# Side-chain swaps in a minibinder designed against bacterial phenylalanine–tRNA ligase

The target was bacterial phenylalanine–tRNA ligase, the enzyme that attaches phenylalanine to its tRNA. The site comprised an N-terminal β-strand, part of a second strand and the neighbouring helices.

Target sequence, possibly a single domain: MFHQLEGLVVDEHCTFANLKGLLQNFLNLFFEKEIPLRFRPGYFPFTEPSAEVDIKYNDKWLEVLGCGMVHPNVLRTVNIDPEKYTGFAFGIGLERLAMLRYGIHDTRMMFENDVRFLEQF

Starting binder, 69 residues: MIVIIRIRVGDDDYTFVLDDDDVDDDDDDVDTKEVEVSSGNIIFTFVIQLIRNGGKSQFVLKIKARRLQ

Backbone model:
Amino acid sequence: MFHQLEGLVVDEHCTFANLKGLLQNFLNLFFEKEIPLRFRPGYFPFTEPSAEVDIKYNDKWLEVLGCGMVHPNVLRTVNIDPEKYTGFAFGIGLERLAMLRYGIHDTRMMFENDVRFLEQF
Amino acid sequence: MIVIIRIRVGDDDYTFVLDDDDVDDDDDDVDTKEVEVSSGNIIFTFVIQLIRNGGKSQFVLKIKARRLQ
Repeated sequence: MFHQLEGLVVDEHCTFANLKGLLQNFLNLFFEKEIPLRFRPGYFPFTEPSAEVDIKYNDKWLEVLGCGMVHPNVLRTVNIDPEKYTGFAFGIGLERLAMLRYGIHDTRMMFENDVRFLEQF
Repeated sequence: MIVIIRIRVGDDDYTFVLDDDDVDDDDDDVDTKEVEVSSGNIIFTFVIQLIRNGGKSQFVLKIKARRLQ
């Protein structure tokens, strides 16, 4: 059982830069400090370009979410005119964020508490 | 601007739709949705806002997590 937040924004002029800004602001607020981000090329069926987002944590880059601009063909299939509108989407793993916020050894305990005895770590 | 947010935590499954056309014309703020959900020893607080300033709309997402004592 996984905890997730998924978001979709549609607007006349939203851009990949707007998506980056939203995610940067969100992560800064969640971690209560300025968090270095990087965007890596990704693949998701309904977005182009697609990206995976890493944060710099303890001098390591750790993946935390996926995002991208909604493909114009997806907008067209739901009767949104891609000549007038753009959209972006993102998916955030809530367990992953909580694990990072509380430290690695605490997150293993929380994850196991939430799921199963299958792995005793 | 239309924003759709889906939150799945445990057995809870929330969907929020925010549309800046639904904002009161008298108001500098727009729609705000706030929900608190627990899973195990963690409480997640979600604040989902569509804010209108000077005819422009901005989406803001805040998530906080805290441990139960």

All structures and effects on binding were computational predictions, not measurements. Each mutant was compared with the parent sequence, meaning the best design up to that point. Residues belong to the binder unless assigned to the target.

## p.Arg6Gln/p.Ile42Met/p.Arg67Glu

The computed binding call for p.Arg6Gln/p.Ile42Met/p.Arg67Glu was essentially no change. Gln6, in the first strand, kept the backbone hydrogen bond to target Glu6, while residue 42 moved from target Met110 to target Tyr102. Residue 67 lost its hold on that tyrosine, and Arg8 lost its salt bridge to target Glu6, suggesting that both links were dispensable or compensated. The swaps were not kept.

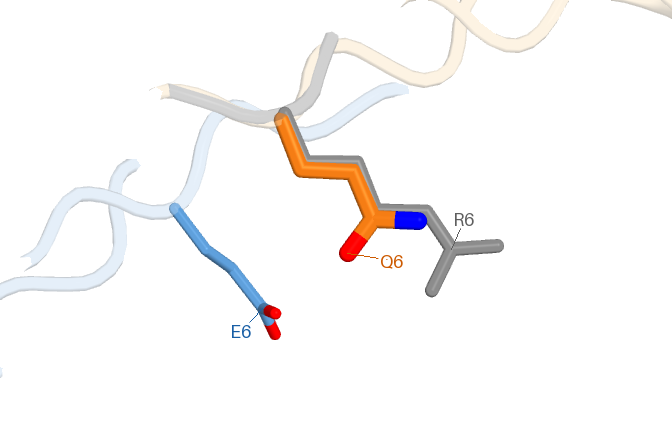
The p.Arg6Gln swap beside target Glu6, with the old side chain gray, the new one orange and the target blue. The close-ups each come from a single predicted structure, whose polar contacts are dashed; only those that persist from model to model count as bonds in the text.

## p.Leu61Ile

The model indicated that p.Leu61Ile left the interface about as strong as before. Ile61, in the fifth strand, still lay against target Leu5 and Phe26 and also reached target Phe90. This hydrophobic patch apparently accepted either isomer, and leucine was retained.

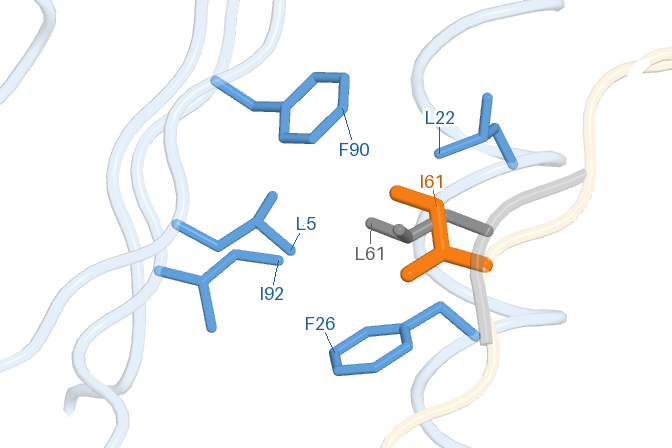
The p.Leu61Ile swap among target Leu5, Phe26 and Phe90.

## p.Ser39Val

The p.Ser39Val swap was predicted to strengthen binding. Ser39, in the third strand, had hydrogen-bonded to target His3. Valine gave up that bond but stayed against the histidine and added target Leu94, Met110 and Phe111. Covering this nonpolar surface probably outweighed the lost polar interaction. This mutant became the parent sequence.

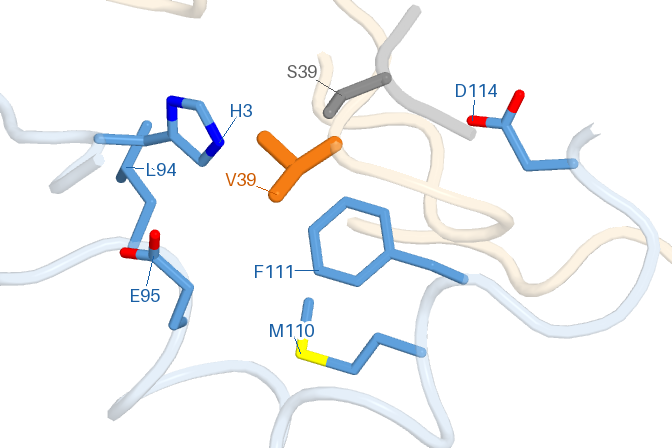
The p.Ser39Val swap with target His3, Leu94, Met110 and Phe111.

## p.Arg67Pro

The p.Arg67Pro change was neutral for modelled binding and was not kept. Near the end of the fifth strand, proline rested against target Tyr102 as arginine had, so this contact seemed not to need a positive charge.

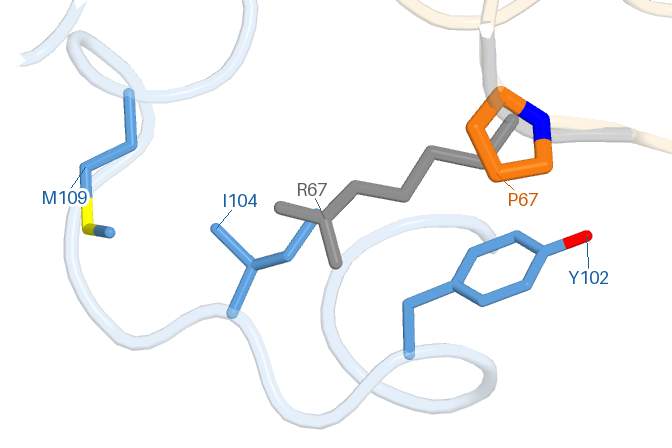
The p.Arg67Pro swap near target Tyr102, Ile104 and Met109.

## p.Arg6Met

Mutant p.Arg6Met roughly matched the parent sequence in predicted affinity and was set aside. The hydrogen bond to target Glu6 persisted, as expected for a link between backbones.

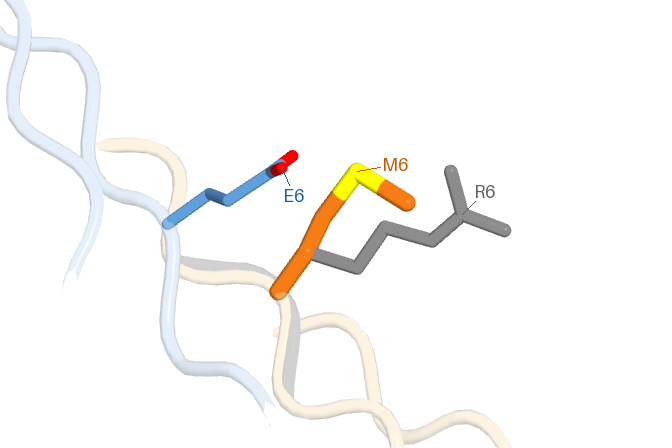
The p.Arg6Met swap beside target Glu6.

## p.Leu61Arg

The computed binding call for p.Leu61Arg was a large loss. Leucine had nestled against target Phe26 and Phe90, whereas arginine only grazed target Leu29. Ile5 and Phe46 also parted from target Leu5. The cost of burying a charge among aromatic rings probably disturbed the surrounding packing.

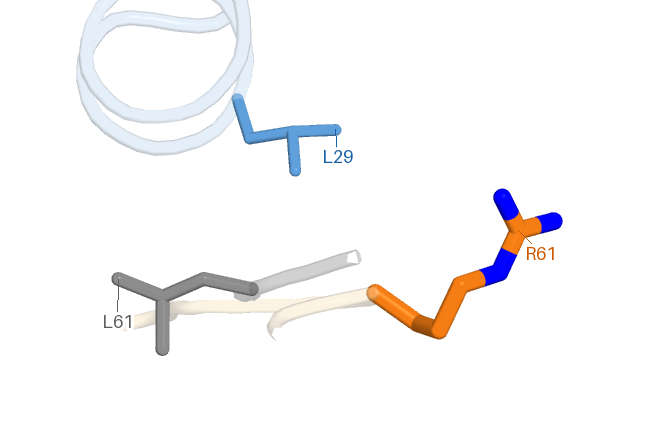
The p.Leu61Arg swap near target Leu29, with the old binder superimposed on the new pose.

## p.Leu61Val

According to the model, p.Leu61Val weakened the interface. Valine kept target Phe26 but fell short of target Phe90, and Ile5 lost target Leu5. Since isoleucine had been tolerated earlier, the likely problem was reduced size rather than branching near the backbone.

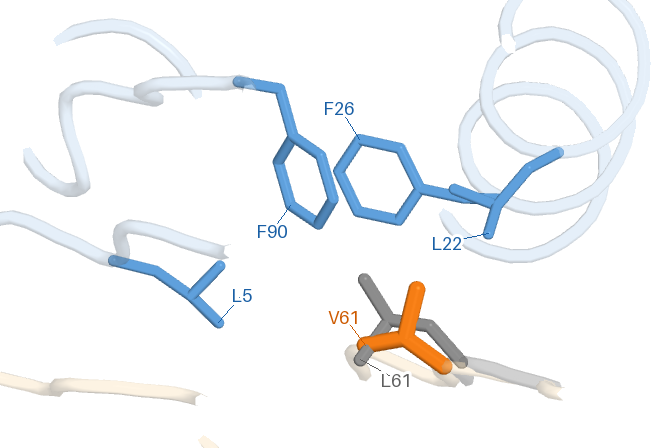
The p.Leu61Val swap among target Leu5, Leu22, Phe26 and Phe90.

## p.Phe59Tyr

The p.Phe59Tyr swap was predicted to weaken binding greatly. The fifth-strand ring still met target Val9 and Leu22, but Ile5 lost target Leu5, Lys62 lost target Leu29, and the Arg8 salt bridge disappeared. The added hydroxyl may have fitted poorly in these nonpolar surroundings.

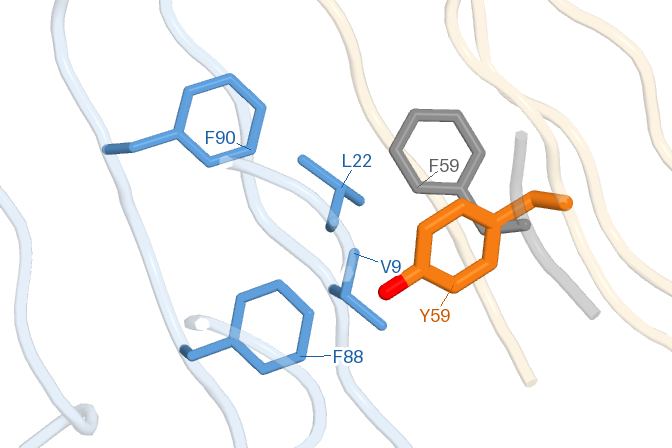
The p.Phe59Tyr swap with target Val9, Leu22, Phe88 and Phe90.

## p.Arg6Pro/p.Gly40Ala/p.Phe44His

The p.Arg6Pro/p.Gly40Ala/p.Phe44His change severely hurt predicted binding, and the binder could not be placed reliably. Previously, Arg6 had paired with target Glu6, loop residue Gly40 had skimmed target Met110, Phe111 and Asp114, and Phe44 had contacted target Phe30 and Leu94. Proline lacks the amide hydrogen used in strand pairing and histidine is more polar than phenylalanine, but no single cause was isolated.

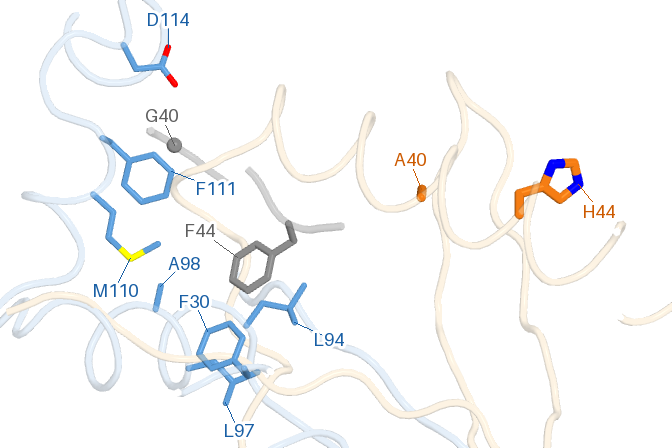
The p.Phe44His and p.Gly40Ala swaps, superimposed on the earlier pose, with target Phe30, Leu94, Met110 and Phe111.

## p.Ile42Leu/p.Phe46Met/p.Arg66Lys

Mutant p.Ile42Leu/p.Phe46Met/p.Arg66Lys lost predicted affinity. In the fourth strand, residue 42 exchanged target Ala98 and Tyr102 for target Met110, while residue 46 kept target Leu94 but lost target Leu5. Residue 66 remained marginal, and Phe44 and Ala65 both left target Phe30. Looser hydrophobic packing was a plausible combined effect.

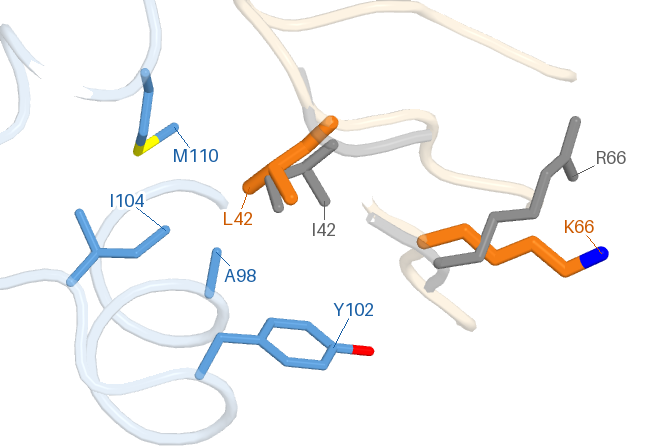
The p.Ile42Leu and p.Arg66Lys swaps near target Ala98, Tyr102 and Met110.

## p.Ile2Arg/p.Ile4Leu/p.Phe44Leu

The computed binding call for p.Ile2Arg/p.Ile4Leu/p.Phe44Leu was little or no change. Residues 2 and 4 kept their backbone bonds to target Val10 and Leu8, although side-chain contact with the latter was lost. Leu44 held target Leu94 but not target Phe30. Preserved strand pairing and a still nonpolar residue 44 may explain the tolerance. The parent sequence was retained.

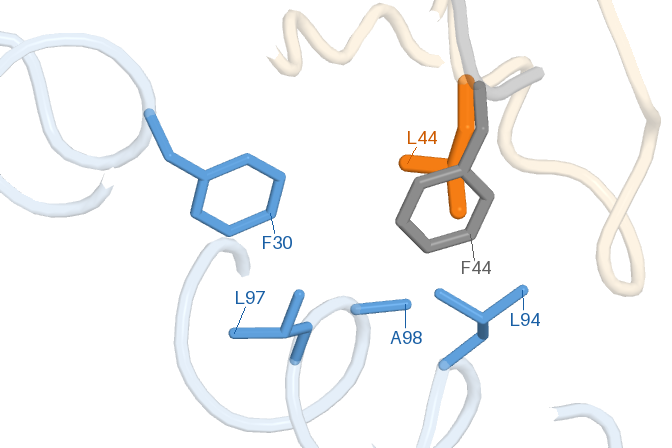
The p.Phe44Leu swap among target Phe30, Leu94, Leu97 and Ala98.

## p.Ile5Arg/p.Ile42Val/p.Ala65Ser

The model indicated that p.Ile5Arg/p.Ile42Val/p.Ala65Ser weakened the interface. Residue 5 left target Leu5 for target Val9 and a salt bridge with target Asp11. The pose shifted and the strand pairing slipped by two residues, so that Ile4 bonded to target Val10 and Arg6 to target Leu8. Val42 kept the contacts of isoleucine, and Ser65 added a hydrogen bond to target Tyr102. The new polar links apparently did not make up for the displacement.

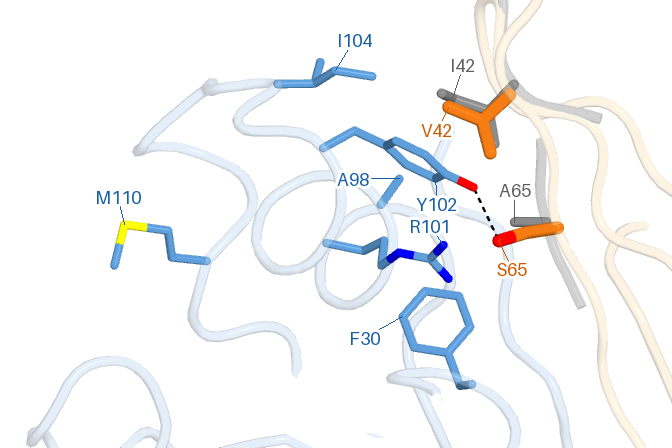
The p.Ala65Ser and p.Ile42Val swaps near target Phe30, Ala98 and Tyr102.

## p.Arg6Lys

The p.Arg6Lys swap left predicted binding about the same and was not kept. Like glutamine and methionine, lysine preserved the backbone bond to target Glu6, again suggesting a minor role for the side chain.

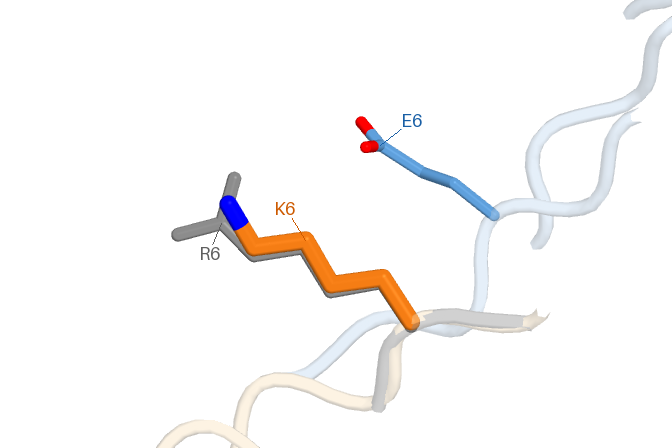
The p.Arg6Lys swap beside target Glu6.

## p.Ile42Trp/p.Leu61Gln/p.Arg66Gln

The p.Ile42Trp/p.Leu61Gln/p.Arg66Gln change greatly hurt modelled binding. Trp42 kept target Tyr102 and traded target Ala98 for target Ile104 and Met110, while Gln66 made no lasting contact. Gln61 met target Leu5 in place of target Phe26 and Phe90. A polar residue at 61 was the likeliest cause, given the arginine result, although it was not tested alone.

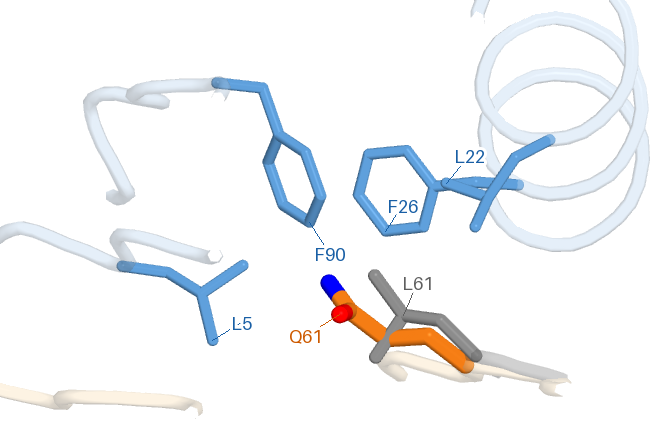
The p.Leu61Gln swap among target Leu5, Leu22, Phe26 and Phe90.

## p.Met1Val/p.Asn41Val/p.Val60His

Mutant p.Met1Val/p.Asn41Val/p.Val60His showed a large loss of predicted affinity, with no dependable placement on the target. In the parent sequence, Met1 had lain against target Val9 and Asp11, loop residue Asn41 had formed a backbone bond with target Met110, and Val60 had brushed target Asn25. Without reliable new contacts, the loss remained unexplained.

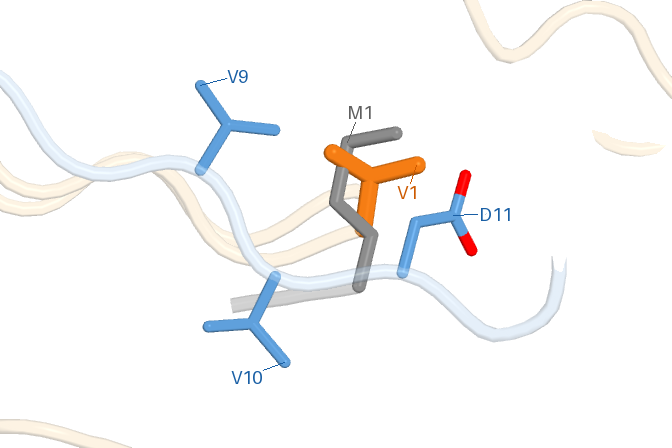
The p.Met1Val swap with target Val9, Val10 and Asp11.

## p.Val3Glu

The computed binding call for p.Val3Glu was a large loss. This first-strand residue still touched target Val9, but the binder shifted. Val39 left target His3, Val37 took up contact there, and Ile42 lost target Ala98 and Tyr102. A carboxylate probably suited the nonpolar neighbour poorly, and a new salt bridge from Arg6 to target Glu6 did not compensate.

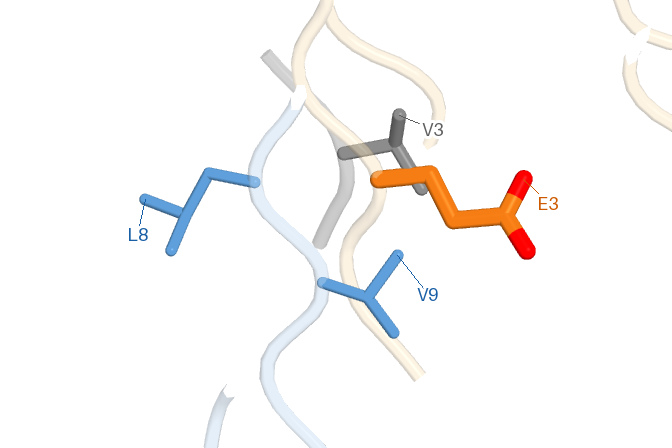
The p.Val3Glu swap beside target Leu8 and Val9.

## p.Val9Leu/p.Ile42Lys/p.Lys62Met

In the model, p.Val9Leu/p.Ile42Lys/p.Lys62Met weakened the interface sharply. Leu9 made fuller contact with target His3, but Lys42 kept only target Ala98, and Met62 let go of target Leu29. Phe44 and Ala65 also lost target Phe30. A charge against the hydrophobic helix face may have contributed, though the swaps were not separated.

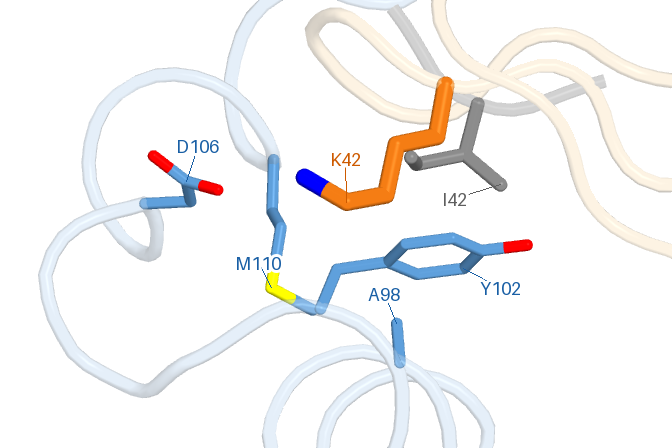
The p.Ile42Lys swap near target Ala98, Tyr102, Asp106 and Met110.

## p.Val39His/p.Ile63Trp/p.Arg66Lys

Together, p.Val39His/p.Ile63Trp/p.Arg66Lys were predicted to weaken binding greatly. His39 hydrogen-bonded to target His3 but surrendered the nonpolar partners of valine, and Lys66 had no stable partner. Trp63 kept target Phe26 and Phe30 and added target Leu94 and Leu97, yet Ile42, Phe59 and Leu61 each lost contacts. Polarity at 39, crowding at 63 or both could have been responsible.

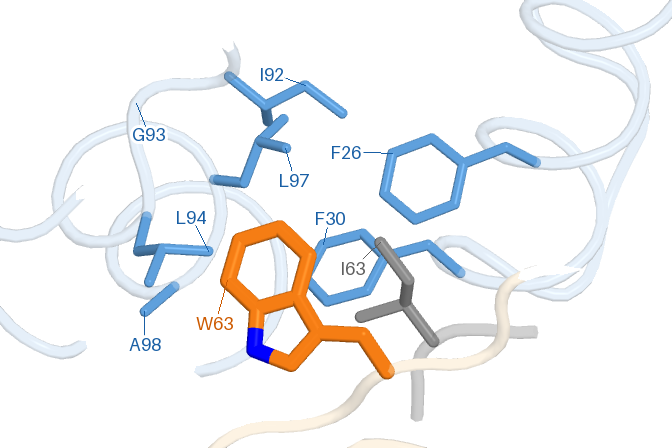
The p.Ile63Trp swap among target Phe26, Phe30, Leu94 and Leu97.

## p.Arg8Thr/p.Val9Ala/p.Ile48Met

The p.Arg8Thr/p.Val9Ala/p.Ile48Met change helped predicted binding. Thr8 kept the backbone bond to target Gln4 but gave up side-chain contact with it and the salt bridge to target Glu6. Residue 9 still only grazed target His3, residue 48 stayed off the interface, and Phe59 lost target Val9. Threonine generally suits β-strands, but the contacts did not explain the gain. All three swaps were carried forward.

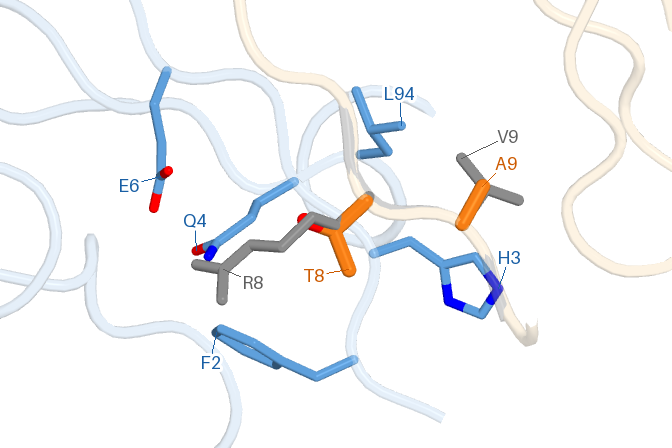
The p.Arg8Thr and p.Val9Ala swaps with target His3, Gln4, Glu6 and Leu94.

## p.Arg8Thr/p.Val9Ala/p.Ser39Val/p.Ile48Met in the complex

Best design overall: MIVIIRITAGDDDYTFVLDDDDVDDDDDDVDTKEVEVSVGNIIFTFVMQLIRNGGKSQFVLKIKARRLQ

This design was predicted to bind far better than the starting binder, and its interface was modelled with confidence.

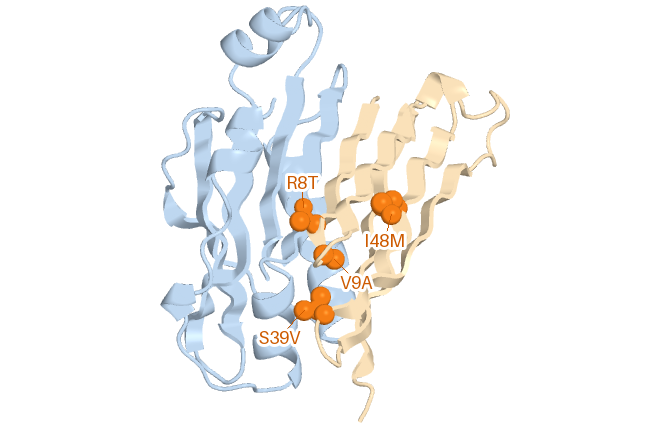
The final complex, with the target pale blue, the binder pale orange and side chains that differ from the start as orange spheres.

The predictions favored a first strand paired in register, with the backbones of binder residues 2, 4, 6 and 8 bonded to target Val10, Leu8, Glu6 and Gln4. These positions accepted other side chains, and the Arg8 salt bridge was unnecessary. The intervening Val3, Ile5 and Ile7 supplied nonpolar contact with target Val9 and Leu5.

Across the rest of the sheet, they favored hydrophobic side chains of matching size: valine at 39 beside target His3 and Leu94, phenylalanine at 59 against target Leu22, and leucine or isoleucine at 61 against target Phe26 and Phe90. Ile42, Phe44 (or leucine), Phe46, Ile63 and Ala65 completed the cover of the target helices.

They disfavored glutamate at 3, tyrosine at 59, and a charged or smaller residue at 61. Less directly, the combined mutants argued against proline in the pairing strand, charge at 5 or 42, and extra bulk at 63. Overall, the predictions favored keeping the nonpolar face closely fitted over adding hydrogen bonds or salt bridges at its expense.